The target is the thiosulfate sulfurtransferase PspE from Listeriaceae: MYTSISTKELDEKRKSYDIIDVRDRDAFLERHIEGAENIPIEELEEHLDHLSKEKNYAVICYSGKRSMLASEFLDSQGFQVTNVRGGMNEW

The starting design is a 94-residue minibinder: NDEIYERIIYLFRRFIKLQRILKKNGGGSDDEYEELQQESRRISRRFFQVAIRYVEDDDDDDDDDDDIEEEIKEIIEDFKRFRRRVYRLIKAES

The two are predicted to dock like this:
Amino acid sequence: MYTSISTKELDEKRKSYDIIDVRDRDAFLERHIEGAENIPIEELEEHLDHLSKEKNYAVICYSGKRSMLASEFLDSQGFQVTNVRGGMNEW
Amino acid sequence: NDEIYERIIYLFRRFIKLQRILKKNGGGSDDEYEELQQESRRISRRFFQVAIRYVEDDDDDDDDDDDIEEEIKEIIEDFKRFRRRVYRLIKAES
């Protein structure tokens, strides 16, 4: 099961999440949330073995569309995930 | 093309529900249970691979790929086949 939160909620509860930024590496290097891990969405499947099912992940992209896809995928694989609505566009 | 995005999300959610049903009722044959679990992971990966090609994160929604409808049709058929196998397995356990 997964949920969605706003960027404001993420900022208020930052320590409750391990943040995954699924944008391209160039976008991540230009500007990102401090402490976030960059896993471009095309590489997400290859990183599943390194993710923990015991952690709560917050998944973010630019607008919230692709991070919703990533959240649905990770949930289907058994991970605890939350999508960040509005993405970095609203950060 | 929010319609394509919504269709993909809807299918993912339906598939996740079937995975939960399989896990909850997976006290049947070990080989069949494992086969269906592996199949469920393969189908989820296929959904994801198709989705990331057609859902843009930028404001550019120019998606003129006619193949998307055919790929969605194939995923729906995989979903229906998987659904039938799950329910057959559950009925065999009754």
């Amino acid at each position: 099961m997964y949920t969605s939160i706003s960027t404001k909620e993420l900022d208020e509860k930052r320590k409750s999440y391990d943040i995954i930024d699924v944008r391209d590496r160039d976008a991540f290097l230009e500007r990102h949330i401090e402490g976030a891990e960059n896993i471009p969405i095309e590489e997400l499947e290859e990183h599943l073995d390194h993710l923990s099912k015991e952690k709560n992940y917050a998944v973010i992209c630019y607008s919230g569309k692709r991070s919703m896809l990533a959240s649905e995928f990770l949930d289907s694989q058994g991970f605890q995930v939350t999508n960040v609505r509005g993405g970095m566009n609203e950060w | 093309n929010d319609e394509i995005y919504e269709r993909i999300i809807y299918l993912f959610r339906r598939f996740i529900k079937l995975q939960r049903i399989l896990k909850k009722n997976g006290g049947g044959s070990d080989d069949e249970y494992e086969e269906l679990q592996q199949e469920s992971r393969r189908i989820s990966r296929r959904f994801f691979q198709v989705a990331i090609r057609y859902v843009e994160d930028d404001d550019d929604d120019d998606d003129d790929d006619d193949d998307i409808e055919e790929e969605i049709k194939e995923i729906i058929e995989d979903f229906k086949r998987f659904r039938r196998r799950v329910y057959r397995l559950i009925k065999a356990e009754s």

The site is a mostly helical face of the target, where hydrophobic Ile41, Leu69 and Phe73 lie among charged residues such as Glu45, Lys65, Arg66 and Glu72. The binder meets it with its first two helices and the loop after the second. All structures and binding effects here come from computation, not measurement. Each trial is compared with the baseline, the best design so far.

## Trial 1

Q: Would p.Arg13Ala likely compromise the binder's hold on the target?

A: Unlikely; the predicted hold stays about the same, and the baseline stands. On helix 1, Arg13 forms a hydrogen bond with target Tyr2 and a salt bridge with target Glu72, whereas alanine only grazes Glu72. New contacts, from binder Phe12 to target Phe73 and binder Gln19 to target Ser76, may compensate.

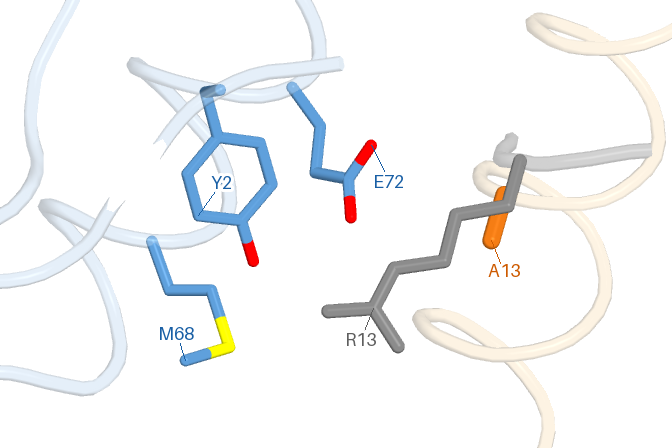
Replacement p.Arg13Ala near target Tyr2 and Glu72, with the old side chain gray, the new one orange and target residues blue. Here and below, any dashes link polar atoms that lie close in one sampled model; the text counts only contacts that most of the models share.

## Trial 2

Q: Is the p.Tyr5Ser variant better, worse or the same as the baseline for binding?

A: Worse, by prediction, so Tyr5 stays. Its ring, on helix 1, rests against target Lys65 and Met68. Serine makes no lasting contact, probably because it is too short.

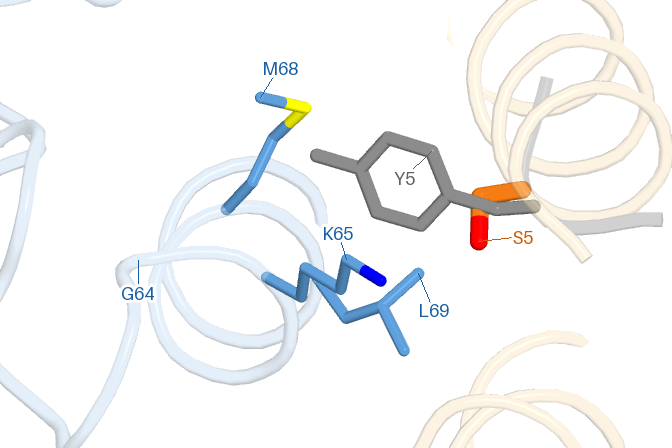
Replacement p.Tyr5Ser near target Lys65 and Met68.

## Trial 3

Q: Is binding impaired by p.Glu56Trp?

A: Yes, it is predicted to be impaired, and Glu56 stays. This loop residue only brushes target Lys65 and Arg66. The tryptophan variant cannot be placed reliably, so contacts offer no explanation, though an acid plausibly suits those positive neighbours better.

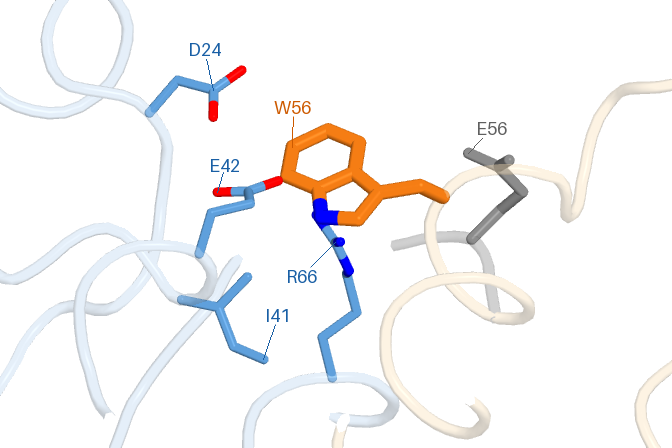
Replacement p.Glu56Trp, overlaid on the earlier pose, near target Glu42 and Arg66.

## Trial 4

Q: If the binder carried p.Ile16Thr, would its binding get stronger?

A: Yes, it is expected to strengthen, and this becomes the baseline. Both residues touch target Ser76 from helix 1, and binder Gln19 now leans against that serine too. A smaller, hydroxyl-bearing side chain may suit this polar patch.

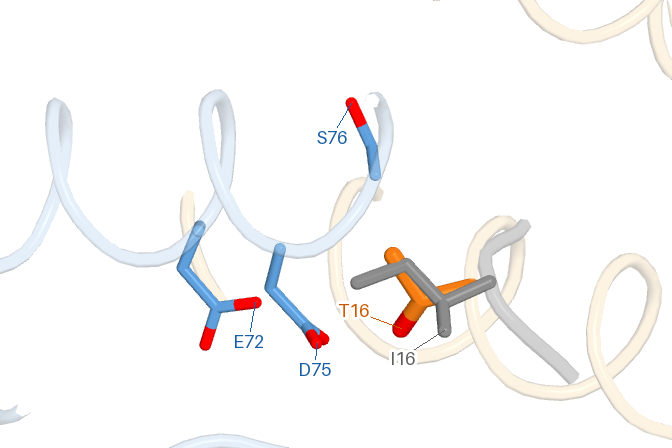
Replacement p.Ile16Thr near target Glu72, Asp75 and Ser76.

## Trial 5

Q: Can p.Ile9Phe be regarded as beneficial for engaging the target?

A: No, it is predicted to be highly detrimental, so Ile9 stays. Either residue meets target Met68 and Leu69 from helix 1. Binder Thr16 gains a hydrogen bond to target Glu72 but leaves target Ser76, while binder Arg13 and Arg45 lose their bonds to target Glu72 and Gln77, respectively. The larger ring may nudge the helices out of position.

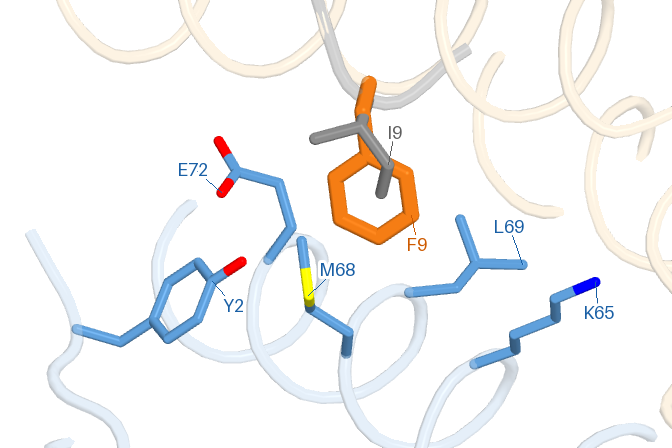
Replacement p.Ile9Phe near target Met68 and Leu69.

## Trial 6

Q: Would p.Arg41Ile, p.Ile52Thr and p.Asp57Ile together likely compromise the hold?

A: Yes, severely in the prediction, and none is kept. On helix 2, position 41 nearly lets go of target Gln77. Position 52 retains target Ile41 but loses target Glu42, Leu69 and a backbone hydrogen bond to Arg66. In the loop, Asp57 hydrogen-bonds to target Tyr62 and Ser63, whereas isoleucine finds no stable partner. No single replacement can be blamed.

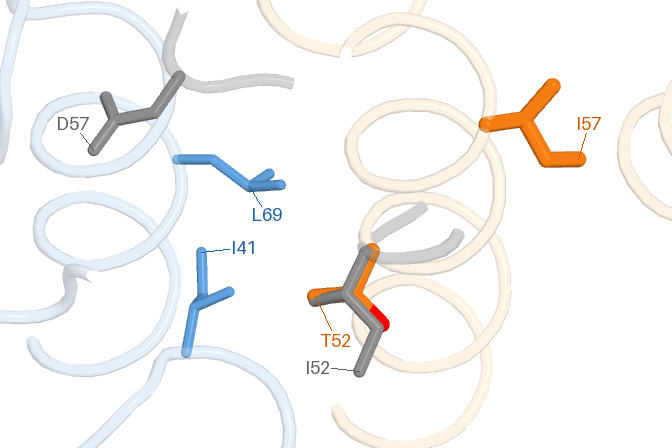
Replacements p.Asp57Ile and p.Ile52Thr near target Ile41 and Leu69, with the old binder overlaid on the new pose.

## Trial 7

Q: How does p.Gln49Ala compare with the baseline for binding?

A: It is computed to be worse and is dropped. Gln49, on helix 2, hydrogen-bonds to target Glu45, which alanine cannot reach. The binder shifts, forming some new contacts, but its Asp2 and Tyr5 leave target Lys65. The original bond may help set the binder's position.

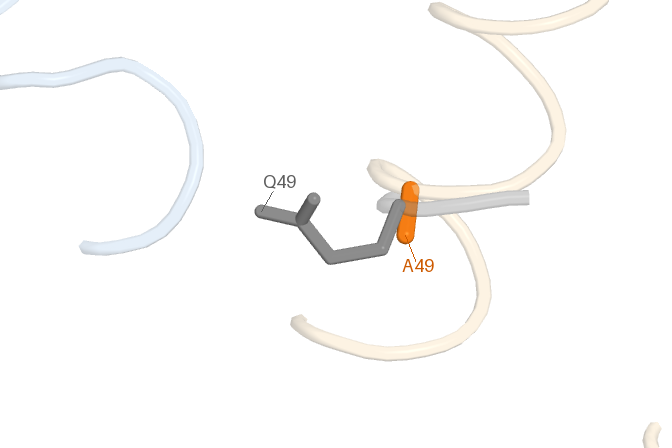
Replacement p.Gln49Ala, with the old binder overlaid on the new pose and no target residue close enough to draw.

## Trial 8

Q: Is binding impaired by p.Ala51Leu?

A: Yes, modelled binding is impaired, so Ala51 stays. Both residues touch target Leu69 from helix 2, but with leucine, binder Phe12 loses Leu69 and binder Ile9 loses target Met68. Binder Glu56 gains a salt bridge to target Arg66 while approaching the like-charged target Glu42. The extra bulk probably crowds the space around Leu69.

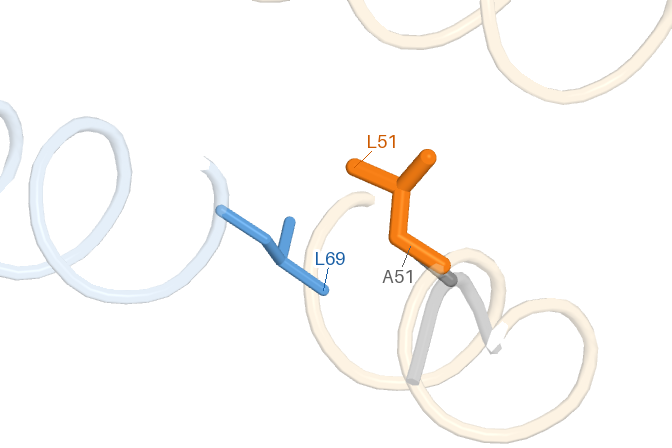
Replacement p.Ala51Leu beside target Leu69.

## Trial 9

Q: With p.Ile52Leu, would binding get stronger?

A: Yes, it is predicted to strengthen, giving a new baseline. Like isoleucine, leucine lies against target Ile41, Glu42 and Leu69, although the backbone hydrogen bond to target Arg66 goes. Among other changes, binder Phe12 reaches target Ser76, binder Thr16 bonds to target Glu72, and binder Val55 moves its backbone bond from target Arg66 to Lys65. Branching farther from the backbone may let helix 2 settle more comfortably.

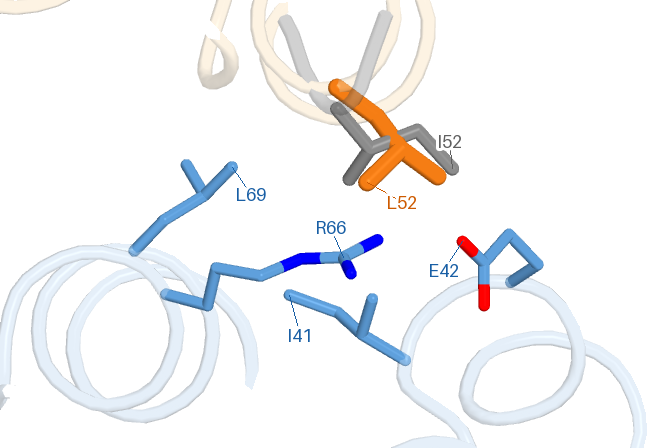
Replacement p.Ile52Leu near target Ile41, Glu42, Arg66 and Leu69.

## Trial 10

Q: Can p.Phe48Trp be regarded as beneficial?

A: No, the computed effect is strongly detrimental, and Phe48 stays. From helix 2, it nestles against target Ile41, Leu69 and Phe73. Tryptophan also reaches target Leu44 and Ala70, yet binder Leu52 loses target Leu69 and binder Arg41 loses its backbone bond to target Gln77. A ring can touch more and still fit less well, perhaps by propping its neighbours away.

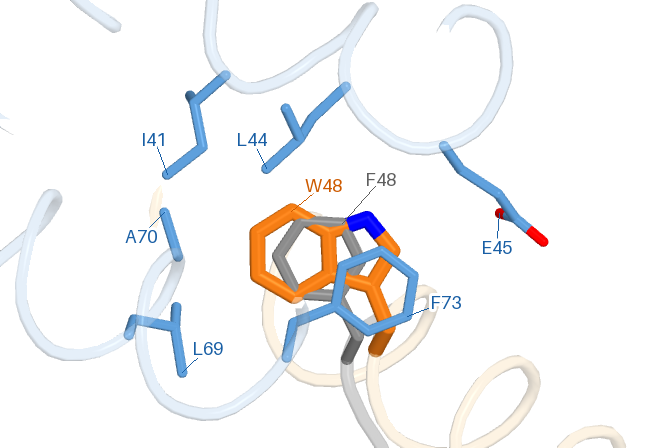
Replacement p.Phe48Trp among target Ile41, Leu44, Leu69, Ala70 and Phe73.

## Trial 11

Q: Would p.Arg41Ser likely compromise the hold?

A: Unlikely; the predicted hold is much the same, and the baseline stands. Arg41 lies against target Gln77 and bonds to it through the backbone. Serine also hydrogen-bonds to Gln77, so the long, charged side chain seems dispensable.

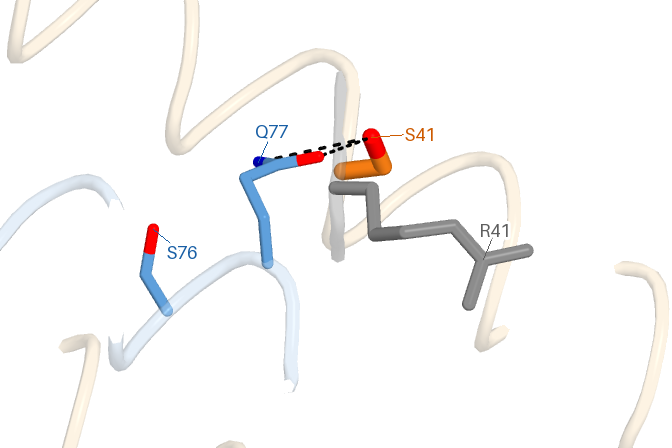
Replacement p.Arg41Ser near target Ser76 and Gln77.

## Trial 12

Q: Is a variant with p.Arg13Lys, p.Arg20His and p.Gln49Arg better, worse or the same?

A: Better, by prediction, and all three enter the baseline. Lys13 keeps the salt bridge with target Glu72, presses against it and adds a hydrogen bond to target Tyr2. His20, on helix 1, still touches target Met1, gains a bond to its backbone, and trades a salt bridge with target Asp75 for a hydrogen bond. Arg49 turns the hydrogen bond with target Glu45 into a salt bridge. Each suits its acidic partner, but their contributions cannot be separated.

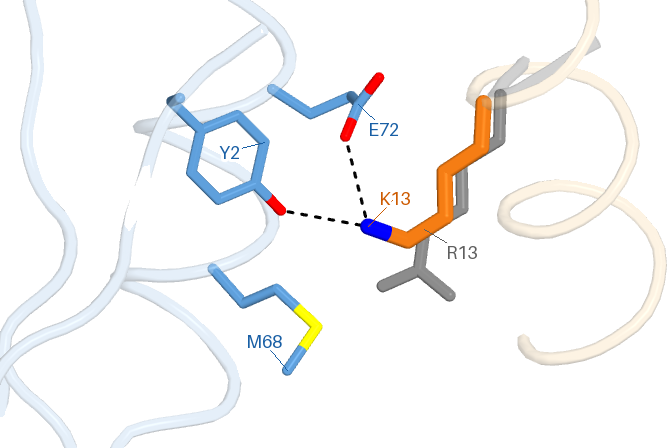
Replacement p.Arg13Lys near target Tyr2 and Glu72.

## Trial 13

Q: Is binding impaired by p.Gln19Leu?

A: No, it is expected to be preserved, and the baseline stands. Leucine keeps this helix 1 position against target Ser76 but cannot form glutamine's hydrogen bond to that residue's backbone. The bond apparently adds little.

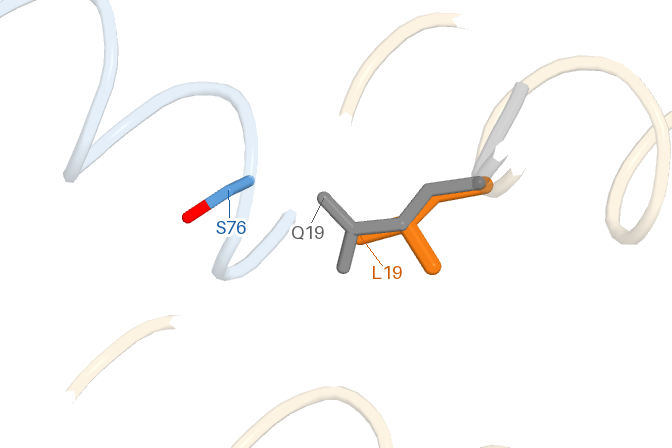
Replacement p.Gln19Leu beside target Ser76.

## Trial 14

Q: If the binder carried p.Asp2Glu, would its binding get stronger?

A: No, modelled binding stays about the same, so Asp2 remains. Either acid forms a salt bridge from the start of helix 1 to target Lys65, suggesting that length matters little here.

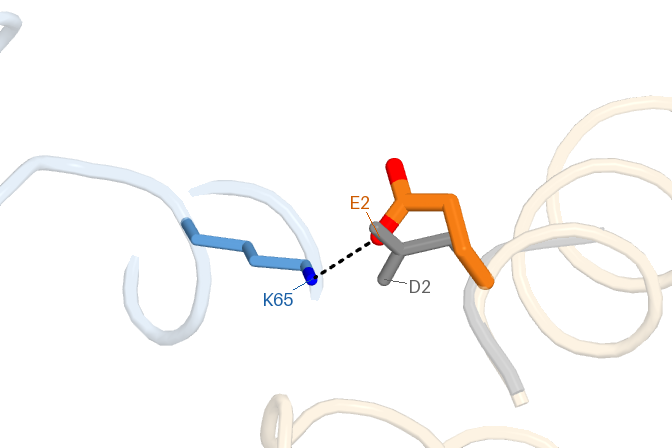
Replacement p.Asp2Glu beside target Lys65.

## Trial 15

Q: Can p.Tyr5Phe, p.Phe12Leu and p.Ile72Ala together be regarded as beneficial?

A: No, they are predicted to be very detrimental and are dropped. Phe5 keeps target Lys65 and adds target Met68 and Leu69. On helix 1, Phe12 spans target Leu69, Glu72, Phe73 and Ser76, but leucine retains only Glu72, and binder Lys13 loses its polar bonds. Binder position 72, on helix 3, has no lasting target contact either way. Losing the ring at 12 is a plausible cause, though it is not isolated.

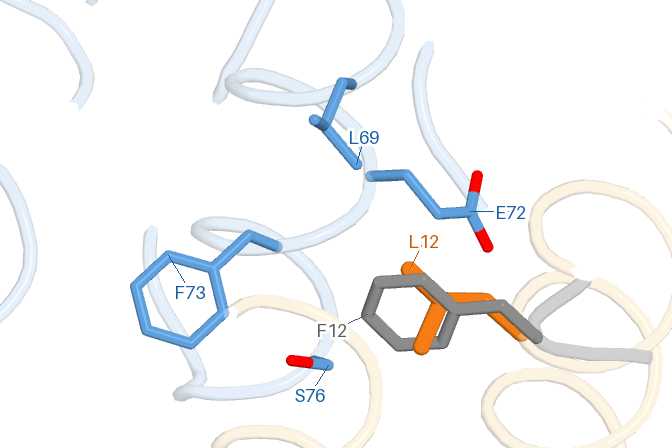
Replacement p.Phe12Leu near target Leu69, Glu72, Phe73 and Ser76.

## Trial 16

Q: Would p.His20Ile likely compromise the hold?

A: Yes, the hold probably loosens, so His20 stays. Isoleucine still touches target Met1 but cannot hydrogen-bond to its backbone or to target Asp75. Binder Lys13 also loses its bonds to target Tyr2 and Glu72. This corner appears to prefer a polar side chain.

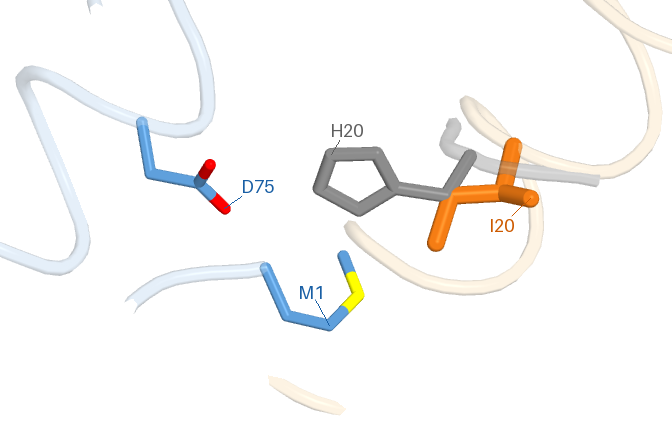
Replacement p.His20Ile near target Met1 and Asp75.

## Trial 17

Q: Is p.Ile4Leu better, worse or the same for binding?

A: About the same, as computed, and Ile4 remains. Neither residue at this helix 1 position engages the target consistently, which likely explains the indifference.

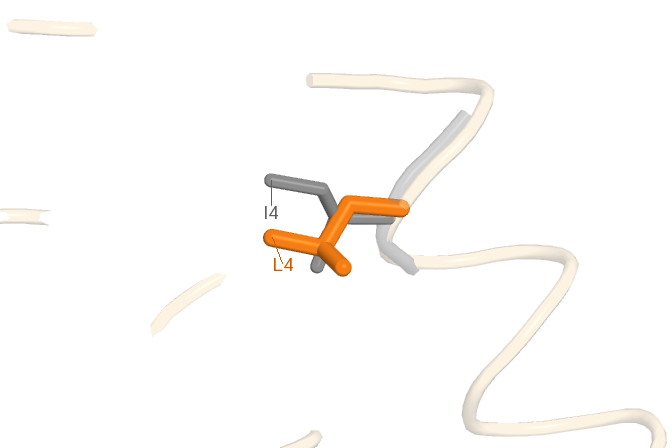
Replacement p.Ile4Leu, with no target residue close enough to draw.

## Trial 18

Q: Is binding impaired by p.Tyr5Lys, p.Phe12Leu and p.Val55Phe together?

A: Yes, greatly in the prediction, and none is kept. Lys5 loses contact with target Lys65, which it may repel, and binder Asp2 loses its salt bridge there. Leu12 again retains only target Glu72, and binder Lys13 again loses its polar bonds. In the loop, Phe55 keeps target Leu69 but gives up valine's contacts with target Lys65 and Arg66. The shared p.Phe12Leu invites suspicion, but it is never tested alone.

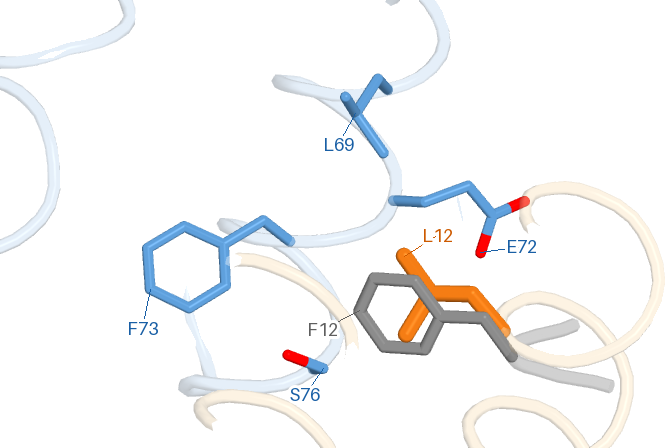
Replacement p.Phe12Leu near target Leu69, Glu72, Phe73 and Ser76.

## What the target wants

The best design overall comes from trial 12 and carries p.Arg13Lys, p.Ile16Thr, p.Arg20His, p.Gln49Arg and p.Ile52Leu. It is predicted to bind far better than the start, with a confidently modelled interface.

Its sequence is: NDEIYERIIYLFKRFTKLQHILKKNGGGSDDEYEELQQESRRISRRFFRVALRYVEDDDDDDDDDDDIEEEIKEIIEDFKRFRRRVYRLIKAES

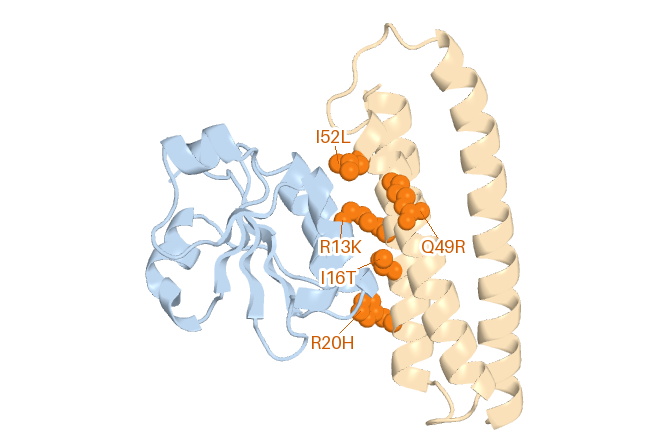
The final complex, with the target pale blue, the binder pale orange and side chains that differ from the start as orange spheres.

The predictions favor a closely fitted hydrophobic centre around target Ile41, Leu69 and Phe73. On the binder, that means phenylalanine at 48, a small residue at 51, leucine at 52 and, on less direct evidence, phenylalanine at 12 and valine at 55.

Around it, they favor polar partners: binder Thr16 for target Glu72 and Ser76, His20 for target Met1 and Asp75, and a long hydrogen-bond donor such as Arg49, alongside Arg45, for target Glu45. Near target Lys65 and Arg66, they favor keeping the binder's Tyr5 and Glu56. Binder positions 2, 4, 13, 19 and 41 tolerate the single replacements tried.

The predictions argue against extra bulk at binder positions 9, 48, 51 and 56, very short side chains at 5 and 49, and a purely hydrophobic residue at 20.